# Antibody Fv variants against a Lachnospiraceae PepSY domain-containing protein

Target, a PepSY domain-containing protein from Lachnospiraceae: MNYPLPNEPWKPVNIAEIPDLEAQLAAAKGTPEYGTLKSQYDGPDHGIDYHDETGKFTIAVGWHVDTSGNIVRD

Starting Fv, numbered sequentially along each chain (HC is heavy, LC is light, and unprefixed residues are the target's): VH: EVQLVESGGALVQPGRSLRLSCAASGFTFSSAEMHWVRQAPGKGLEWVSGIRYSGGRTGYADSVKGRFTISRDNAKNSLYLQVNSLRAEDTALYYCVKANFVDPDDPLLYRIFAYWGQGTLVTVSS VL: DIVMTQFPLSLPVTPGEPASISCRSSQSLLRSNGYNGLDWYLQKPGQSPQLLIYLVSNRFSGVPDRFSGSGSGTDFTLKISRVEAEDVGVYYCMQTLRRPTFGQGTRLEIK

Predicted starting complex, target first:
Amino acid sequence: MNYPLPNEPWKPVNIAEIPDLEAQLAAAKGTPEYGTLKSQYDGPDHGIDYHDETGKFTIAVGWHVDTSGNIVRD
Amino acid sequence: EVQLVESGGALVQPGRSLRLSCAASGFTFSSAEMHWVRQAPGKGLEWVSGIRYSGGRTGYADSVKGRFTISRDNAKNSLYLQVNSLRAEDTALYYCVKANFVDPDDPLLYRIFAYWGQGTLVTVSS
Amino acid sequence: DIVMTQFPLSLPVTPGEPASISCRSSQSLLRSNGYNGLDWYLQKPGQSPQLLIYLVSNRFSGVPDRFSGSGSGTDFTLKISRVEAEDVGVYYCMQTLRRPTFGQGTRLEIK
Repeated sequence: MNYPLPNEPWKPVNIAEIPDLEAQLAAAKGTPEYGTLKSQYDGPDHGIDYHDETGKFTIAVGWHVDTSGNIVRD
Repeated sequence: EVQLVESGGALVQPGRSLRLSCAASGFTFSSAEMHWVRQAPGKGLEWVSGIRYSGGRTGYADSVKGRFTISRDNAKNSLYLQVNSLRAEDTALYYCVKANFVDPDDPLLYRIFAYWGQGTLVTVSS
Repeated sequence: DIVMTQFPLSLPVTPGEPASISCRSSQSLLRSNGYNGLDWYLQKPGQSPQLLIYLVSNRFSGVPDRFSGSGSGTDFTLKISRVEAEDVGVYYCMQTLRRPTFGQGTRLEIK
């Protein structure tokens, strides 16, 4: 199962990647792949929450954006 | 109308435990990120804990980490805070808080603490 | 944690006159996108806190336009252009860059 960043699930998501992740989910909506793709972002190492009604992410509780734009644990 | 009603606060001795509850209505609870914020008598506000809409991700202030556990039951529209090993400094009014998210034209939505309950009082005294 | 310091701690004002409350953070609240994670709350006597302003300068729903916010980086200000009796209470700034932390509060009183 692929993360948005290939084969590196421990690598933090950077805020600059968020628009591309949102676009991927929007394009996958209504396909069999949508649930699988969403579940990849819900992994314990990513720190983002997807909101179906807006098509956008929030920072997960217990996480923040660092000075390099990486989403990291508090 | 969003309503948040806290309960479970009591007067207890140090080292004891309590379970605080918050009954929520007027919104889709299972889609809402929830928080606890406390206020010691005559003092300011302190964020205590937060929990993801599904219950899987939590955050804690350092002052309570390891002693407090936030949880939720989405079937009962209820938020909980298990408060263990209580100390005098935990004496406070505990607020249930619903987060909302606004779009600031940012890659990420912005969290605000939009709705607060009336609080439930925990007093820890010898 | 980011420490938020408010001043003054007590602010007596005459009704109809302006008021200004300052908030300083121990580190910059500026995000890479140019926004600062700084909100203002009011707690009226005997009430729960209510959101006034989010992201420095955005008034929350129902907040009168006599309230305004400004600032960037580490220094932020809440202004009330003409204080009214219902504005009495304790004002808190809160940062949202990391785990939320509040200033110690500014008590606004009518003199």

All structures and outcomes here are computed predictions, and none has been tested by experiment.

## The CDR-H3 and CDR-H2 loops

The first variant is HC Leu109→Phe. This CDR-H3 leucine lies against His51, Lys56 and Thr58 and forms a backbone hydrogen bond with Phe57. The calculation strongly disfavors the change, and the starting design remains the running best. No reliable pose emerges, perhaps because a rigid ring cannot fit so close to the target's strand.

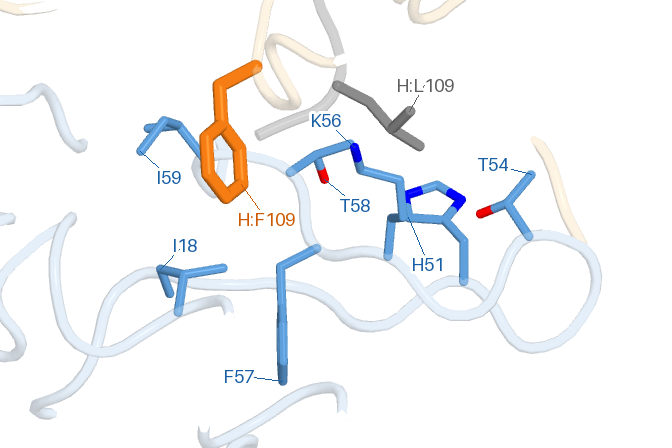
HC Leu109→Phe laid onto the earlier design's pose near His51, Lys56, Phe57 and Thr58, with the old side chain gray, the new one orange and target residues blue. Throughout, dashed lines are the polar contacts of just the one model drawn; the text follows the consensus of the predictions, so the two can differ.

HC Asp105→Gly removes a CDR-H3 side chain that has no stable contact with the target. It outperforms the starting design in silico and becomes the running best. The glycine makes no lasting contact either. LC Arg98 gains a hydrogen bond to His64, while HC Phe101 leaves His51 and HC Asp103 loses its salt bridge to Lys56. These shifts do not clearly explain the gain, though extra flexibility or less negative charge near an acidic target might.

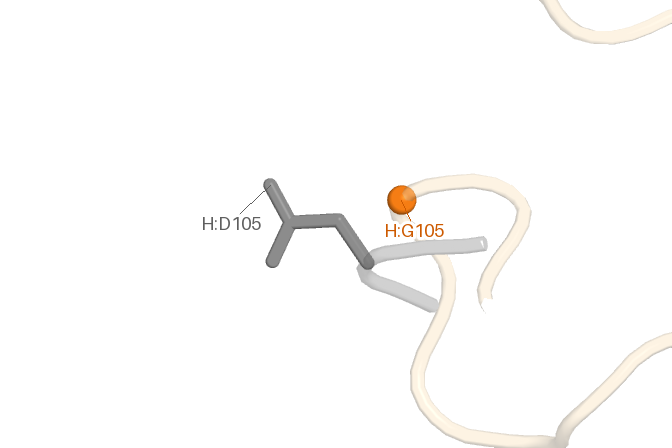
HC Asp105→Gly, with no target residue close enough to draw.

In CDR-H2, HC Arg52→Trp replaces an arginine that forms salt bridges with Asp42 and Asp49. The substitution is predicted to impair binding and is dropped. Tryptophan rests on Asp49 and hydrogen-bonds to it, but a neutral ring probably cannot stand in for a positive charge beside these carboxylates.

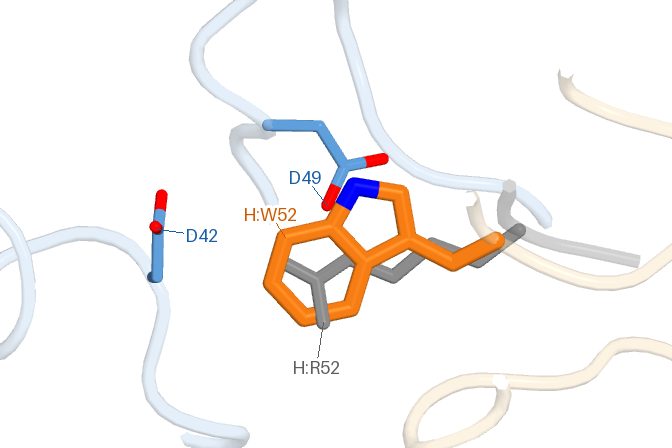
HC Arg52→Trp with Asp42 and Asp49.

HC Leu109→Ile alters the leucine that, in the running best, touches Lys56 and Thr58. This variant underperforms in silico. Isoleucine actually reaches more of the target, adding His51, Phe57 and hydrogen bonds from its backbone, but HC Leu108 loses Ile59 and HC Tyr53 loses His51. Branching nearer the backbone may unsettle the surrounding fit, so the site seems sensitive to shape as well as size.

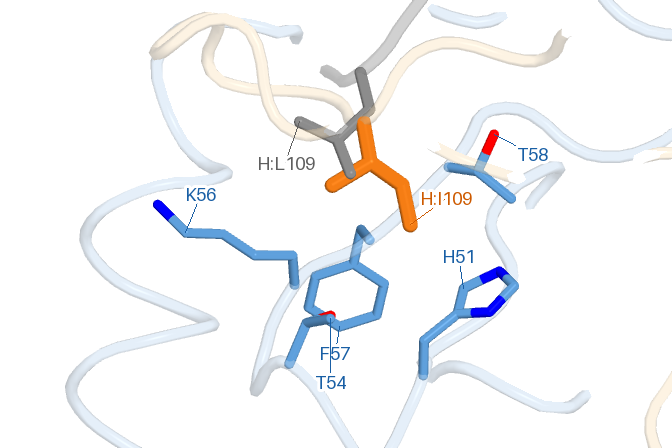
HC Leu109→Ile among His51, Thr54, Lys56, Phe57 and Thr58.

HC Phe101→Asn swaps a CDR-H3 ring resting on Thr58 for a small polar amide. The calculation disfavors it. Asparagine still touches Thr58, but HC Leu108 again loses Ile59, suggesting that the ring helps brace the loop.

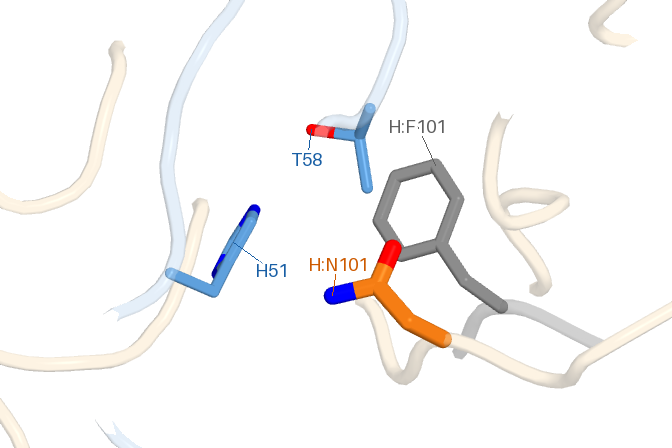
HC Phe101→Asn near His51 and Thr58.

HC Leu109→Tyr puts a hydroxyl-bearing ring in place of the leucine against Lys56 and Thr58. It falls far below the running best in silico. As with phenylalanine, the complex cannot be placed with confidence, which supports the idea that aromatic side chains are too bulky here.

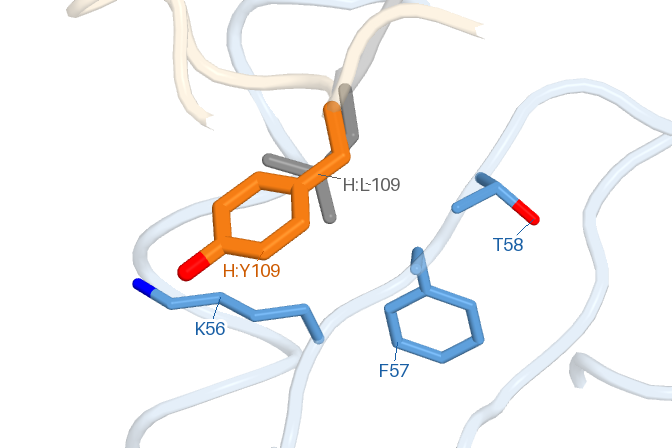
HC Leu109→Tyr beside Lys56, Phe57 and Thr58.

## CDR-L3 and the heavy-chain contacts

The next variant pairs HC Phe113→Leu with LC Leu97→Arg. The CDR-H3 phenylalanine has no persistent target contact, and the CDR-L3 leucine only grazes Trp63 and His64. Together they are predicted to impair binding, and neither is kept. The arginine hydrogen-bonds to the backbone of Val65 and Asp66, and HC Asp103 regains its salt bridge, but HC Tyr53 loses Asp49, Tyr50 and His51. That loss may outweigh the gains, and either substitution could be responsible.

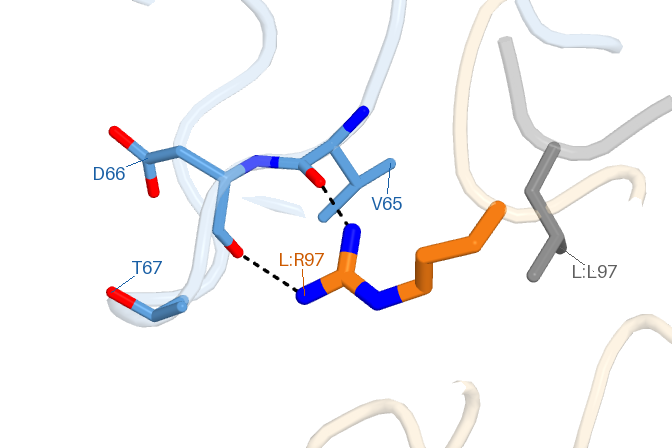
LC Leu97→Arg near Val65, Asp66 and Thr67.

HC Leu108→Glu changes a CDR-H3 leucine nestled among Ile15, Ile18, Phe57, Thr58, Ile59 and Ile71, where a helix meets the target's strands. The calculation heavily disfavors it and finds no dependable pose. Burying a carboxylate in such a hydrophobic pocket would probably cost hydration with no charged partner in return.

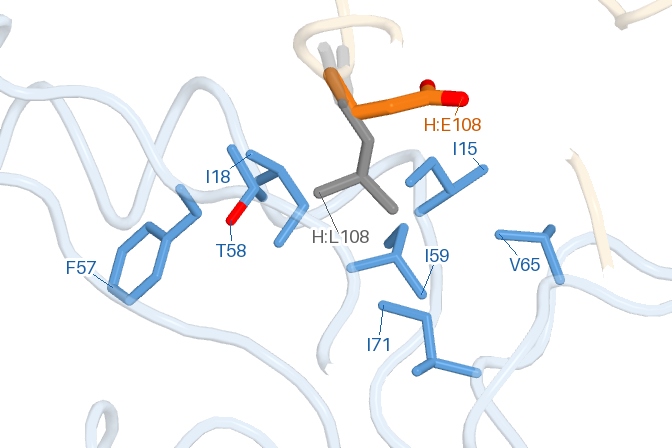
HC Leu108→Glu among Ile15, Ile18, Phe57, Ile59 and Ile71.

LC Leu97→Met varies the leucine that brushes Trp63 and His64. Predicted binding is essentially unchanged, so leucine stays. Methionine only skims His64, apparently too far out for its flexibility to matter.

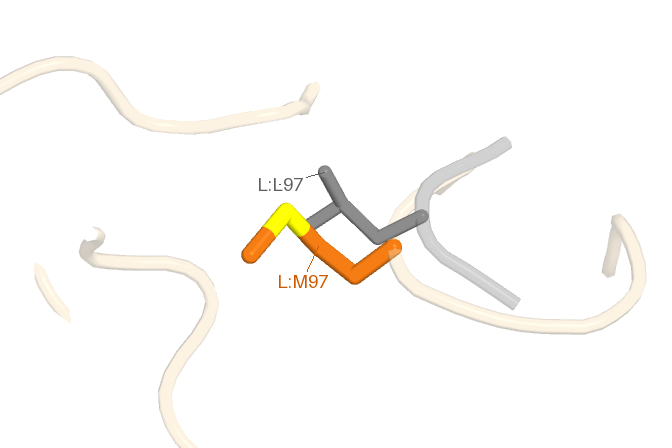
LC Leu97→Met, with no target residue near enough to show.

In CDR-H1, HC Ser31→Ala comes together with HC Glu33→Asp. The serine lightly touches His51, while the glutamate lies against Val61, near the like-charged Asp49. The pair is predicted to impair binding severely and is discarded. With no trustworthy pose, the cause is unresolved. Shortening the acid keeps its charge and might sacrifice the Val61 contact, but losing the serine hydroxyl could also matter.

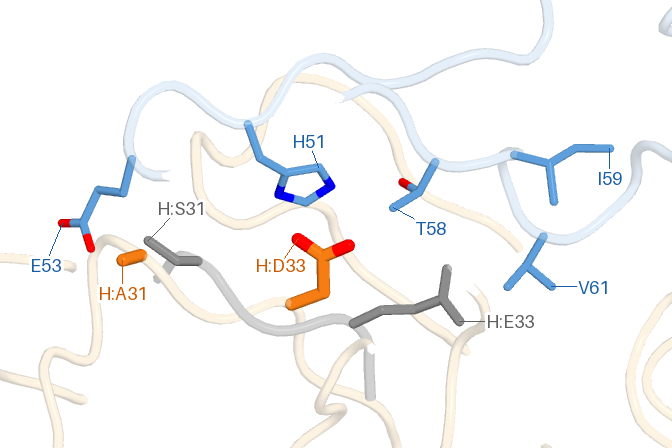
HC Glu33→Asp and HC Ser31→Ala near His51, Thr58 and Val61.

LC Arg98→Gln replaces a CDR-L3 arginine that both leans on His64 and hydrogen-bonds to it. The variant ties with the running best in silico and is not adopted. Glutamine keeps the packing without the hydrogen bond, so neither that bond nor the charge seems essential.

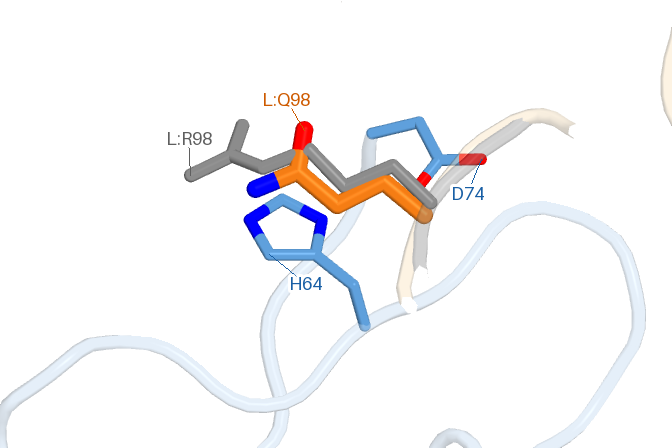
LC Arg98→Gln with His64 and Asp74.

## The helix near Ile15 and the Asp42–Asp49 patch

HC Asp106→Arg reverses the charge of a CDR-H3 residue that now just brushes Ile15. The calculation favors it, and it joins HC Gly105 in the running best. The arginine itself finds no steady partner. Elsewhere, HC Asp103 settles on Lys56, HC Leu109 on His51 and LC Asn33 on Ile15, while HC Tyr53 loses Tyr50 and His51 and LC Arg98 loses its hydrogen bond. The benefit is presumably indirect, through loop seating or better charge complementarity.

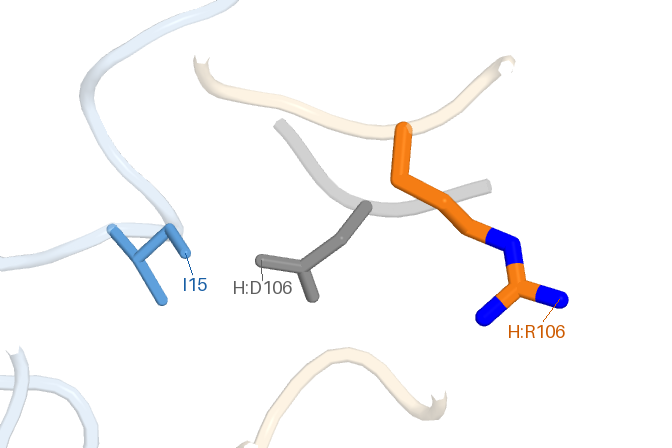
HC Asp106→Arg near Ile15.

HC Arg52→Tyr replaces the arginine that pairs with Asp42 and Asp49 and now also hydrogen-bonds to the Asp42 backbone. It underperforms the running best in silico. Tyrosine retains only packing on Asp49, and HC Arg57 loses its bond to the Ile48 backbone. As with tryptophan, the missing salt bridges are the likely cost.

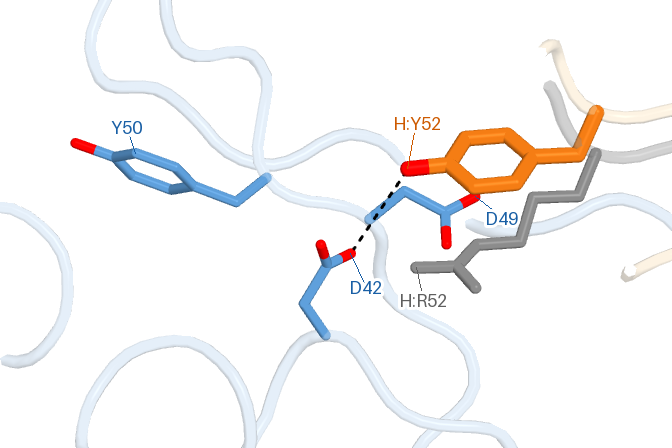
HC Arg52→Tyr with Asp42, Asp49 and Tyr50.

HC Leu108→Phe is combined with LC Arg99→Lys. The leucine fills the pocket around Ile15, Ile18, Phe57 and Ile59, and the CDR-L3 arginine rests on Asp74. This variant is sharply disfavored by the calculation and yields no credible pose. An overfilled pocket is plausible, since lysine at least preserves the arginine's charge, but the two effects cannot be separated.

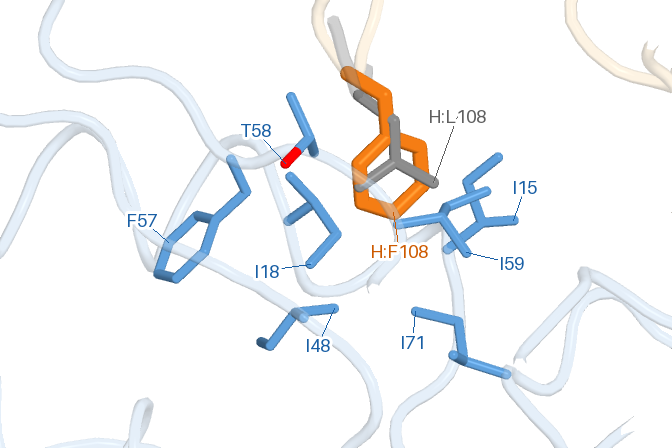
HC Leu108→Phe among Ile15, Ile18, Phe57, Ile59 and Ile71.

## CDR-H2 and the light-chain edge

HC Arg57→Lys is paired with LC Ser32→Ile. The CDR-H2 arginine forms a salt bridge with Asp49, touches Pro44 and Ala60, and hydrogen-bonds to the backbone of Asp42, Gly43 and Ile48. The CDR-L1 serine has only glancing contact with Ile15, Val65, Asp66, Thr67 and Gly69. The combination is predicted to improve binding, and both substitutions enter the running best.

Lysine keeps the salt bridge and Pro44 while bonding to the backbone of Tyr41, His46 and Ile48, and isoleucine lies against Ser68 and Gly69. HC Tyr53 also recovers its bond to Tyr50. A compact ammonium group may suit this cluster of backbone carbonyls, and isoleucine adds nonpolar surface, but neither can be credited alone.

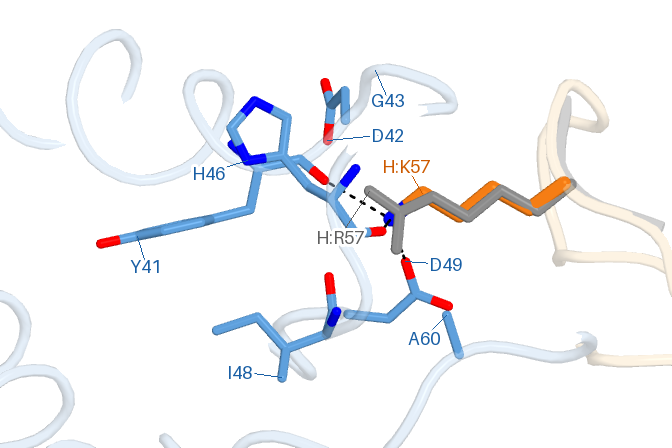
HC Arg57→Lys with Tyr41, Asp42, His46, Ile48 and Asp49.

HC Gly56→Phe adds a ring to a CDR-H2 position in faint contact with Pro44. The calculation shows no clear preference, and glycine is retained. The ring merely brushes Asp42 and Pro44, so it probably stays mostly in solvent.

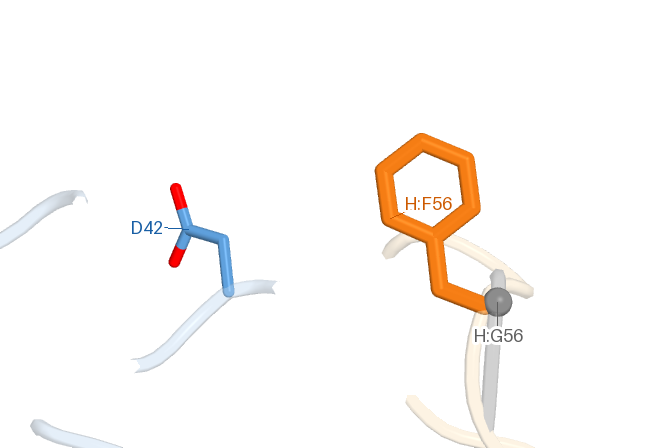
HC Gly56→Phe near Asp42.

HC Gly59→Ser modifies another CDR-H2 glycine, which skirts Val61 and Gly62. It performs about as well as the running best in silico and is not carried forward. Serine touches Val61 and HC Lys57 reaches Ala60, but HC Leu109 loses Thr54, so the shifts may cancel.

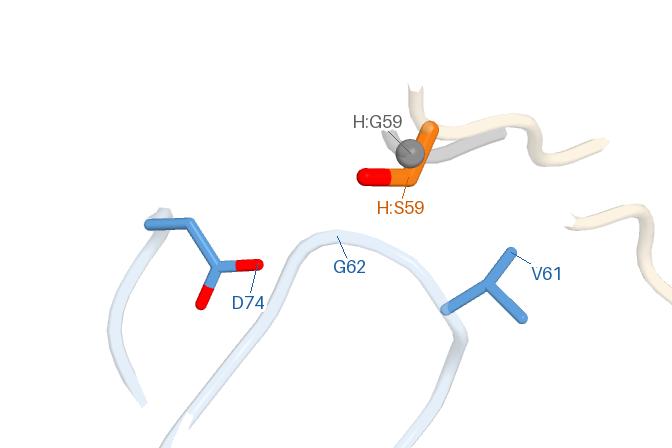
HC Gly59→Ser near Val61, Gly62 and Asp74.

LC Leu97→Ile changes the branching of the leucine that grazes His64. Predicted binding hardly moves, and the running best stands. Isoleucine is just as distant from His64, consistent with a peripheral site that accepts similar nonpolar side chains.

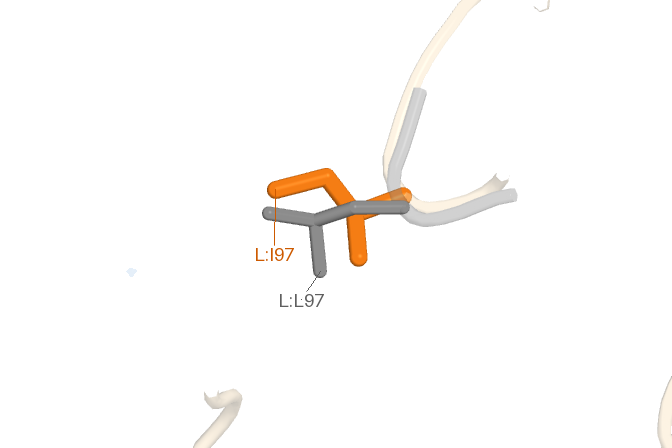
LC Leu97→Ile, with no target residue within drawing range.

## The whole interface

The best design overall carries HC Arg57→Lys, HC Asp105→Gly, HC Asp106→Arg and LC Ser32→Ile. It far outperforms the starting design in silico, and its interface is predicted with confidence.

Final sequence: VH: EVQLVESGGALVQPGRSLRLSCAASGFTFSSAEMHWVRQAPGKGLEWVSGIRYSGGKTGYADSVKGRFTISRDNAKNSLYLQVNSLRAEDTALYYCVKANFVDPGRPLLYRIFAYWGQGTLVTVSS VL: DIVMTQFPLSLPVTPGEPASISCRSSQSLLRINGYNGLDWYLQKPGQSPQLLIYLVSNRFSGVPDRFSGSGSGTDFTLKISRVEAEDVGVYYCMQTLRRPTFGQGTRLEIK

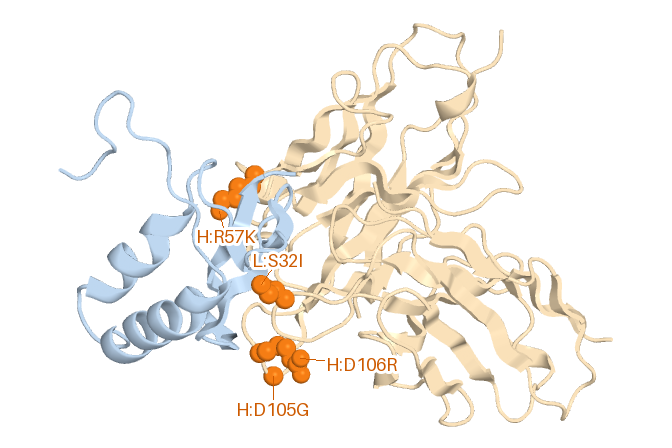
The final complex, with the target pale blue, the binder pale orange and side chains that differ from the start shown as orange spheres.

The predictions favor a closely fitted hydrophobic CDR-H3 along the Lys56–Ile59 strand. Leucine is preferred at HC 108, in the Ile15, Ile18 and Phe57 pocket, and at HC 109, where the backbone pairs with Phe57. Phenylalanine at HC 101 covers Thr58 and is favored over asparagine. Avoid a buried acid at HC 108 and aromatic rings or isoleucine at HC 109. Phenylalanine at HC 108 is suspect, though tested only in a pair.

Around Asp42 and Asp49, the calculation favors positive charge. Keep arginine at HC 52 rather than an aromatic residue, and a basic side chain at HC 57 that can reach backbone carbonyls. The lysine there is supported jointly with LC Ile32, which covers Ser68 and Gly69. Glycine at HC 105 and arginine at HC 106 are preferred to aspartates, despite lacking steady contacts, and HC Ser31 and HC Glu33 are safest left alone.

HC 56, HC 59, LC 97 and LC 98 tolerate the single substitutions tried without predicted benefit. Extra contacts alone are a poor guide, since the modelled interface appears to depend more on the fit of the CDR-H3 leucines and the charge pairing of CDR-H2.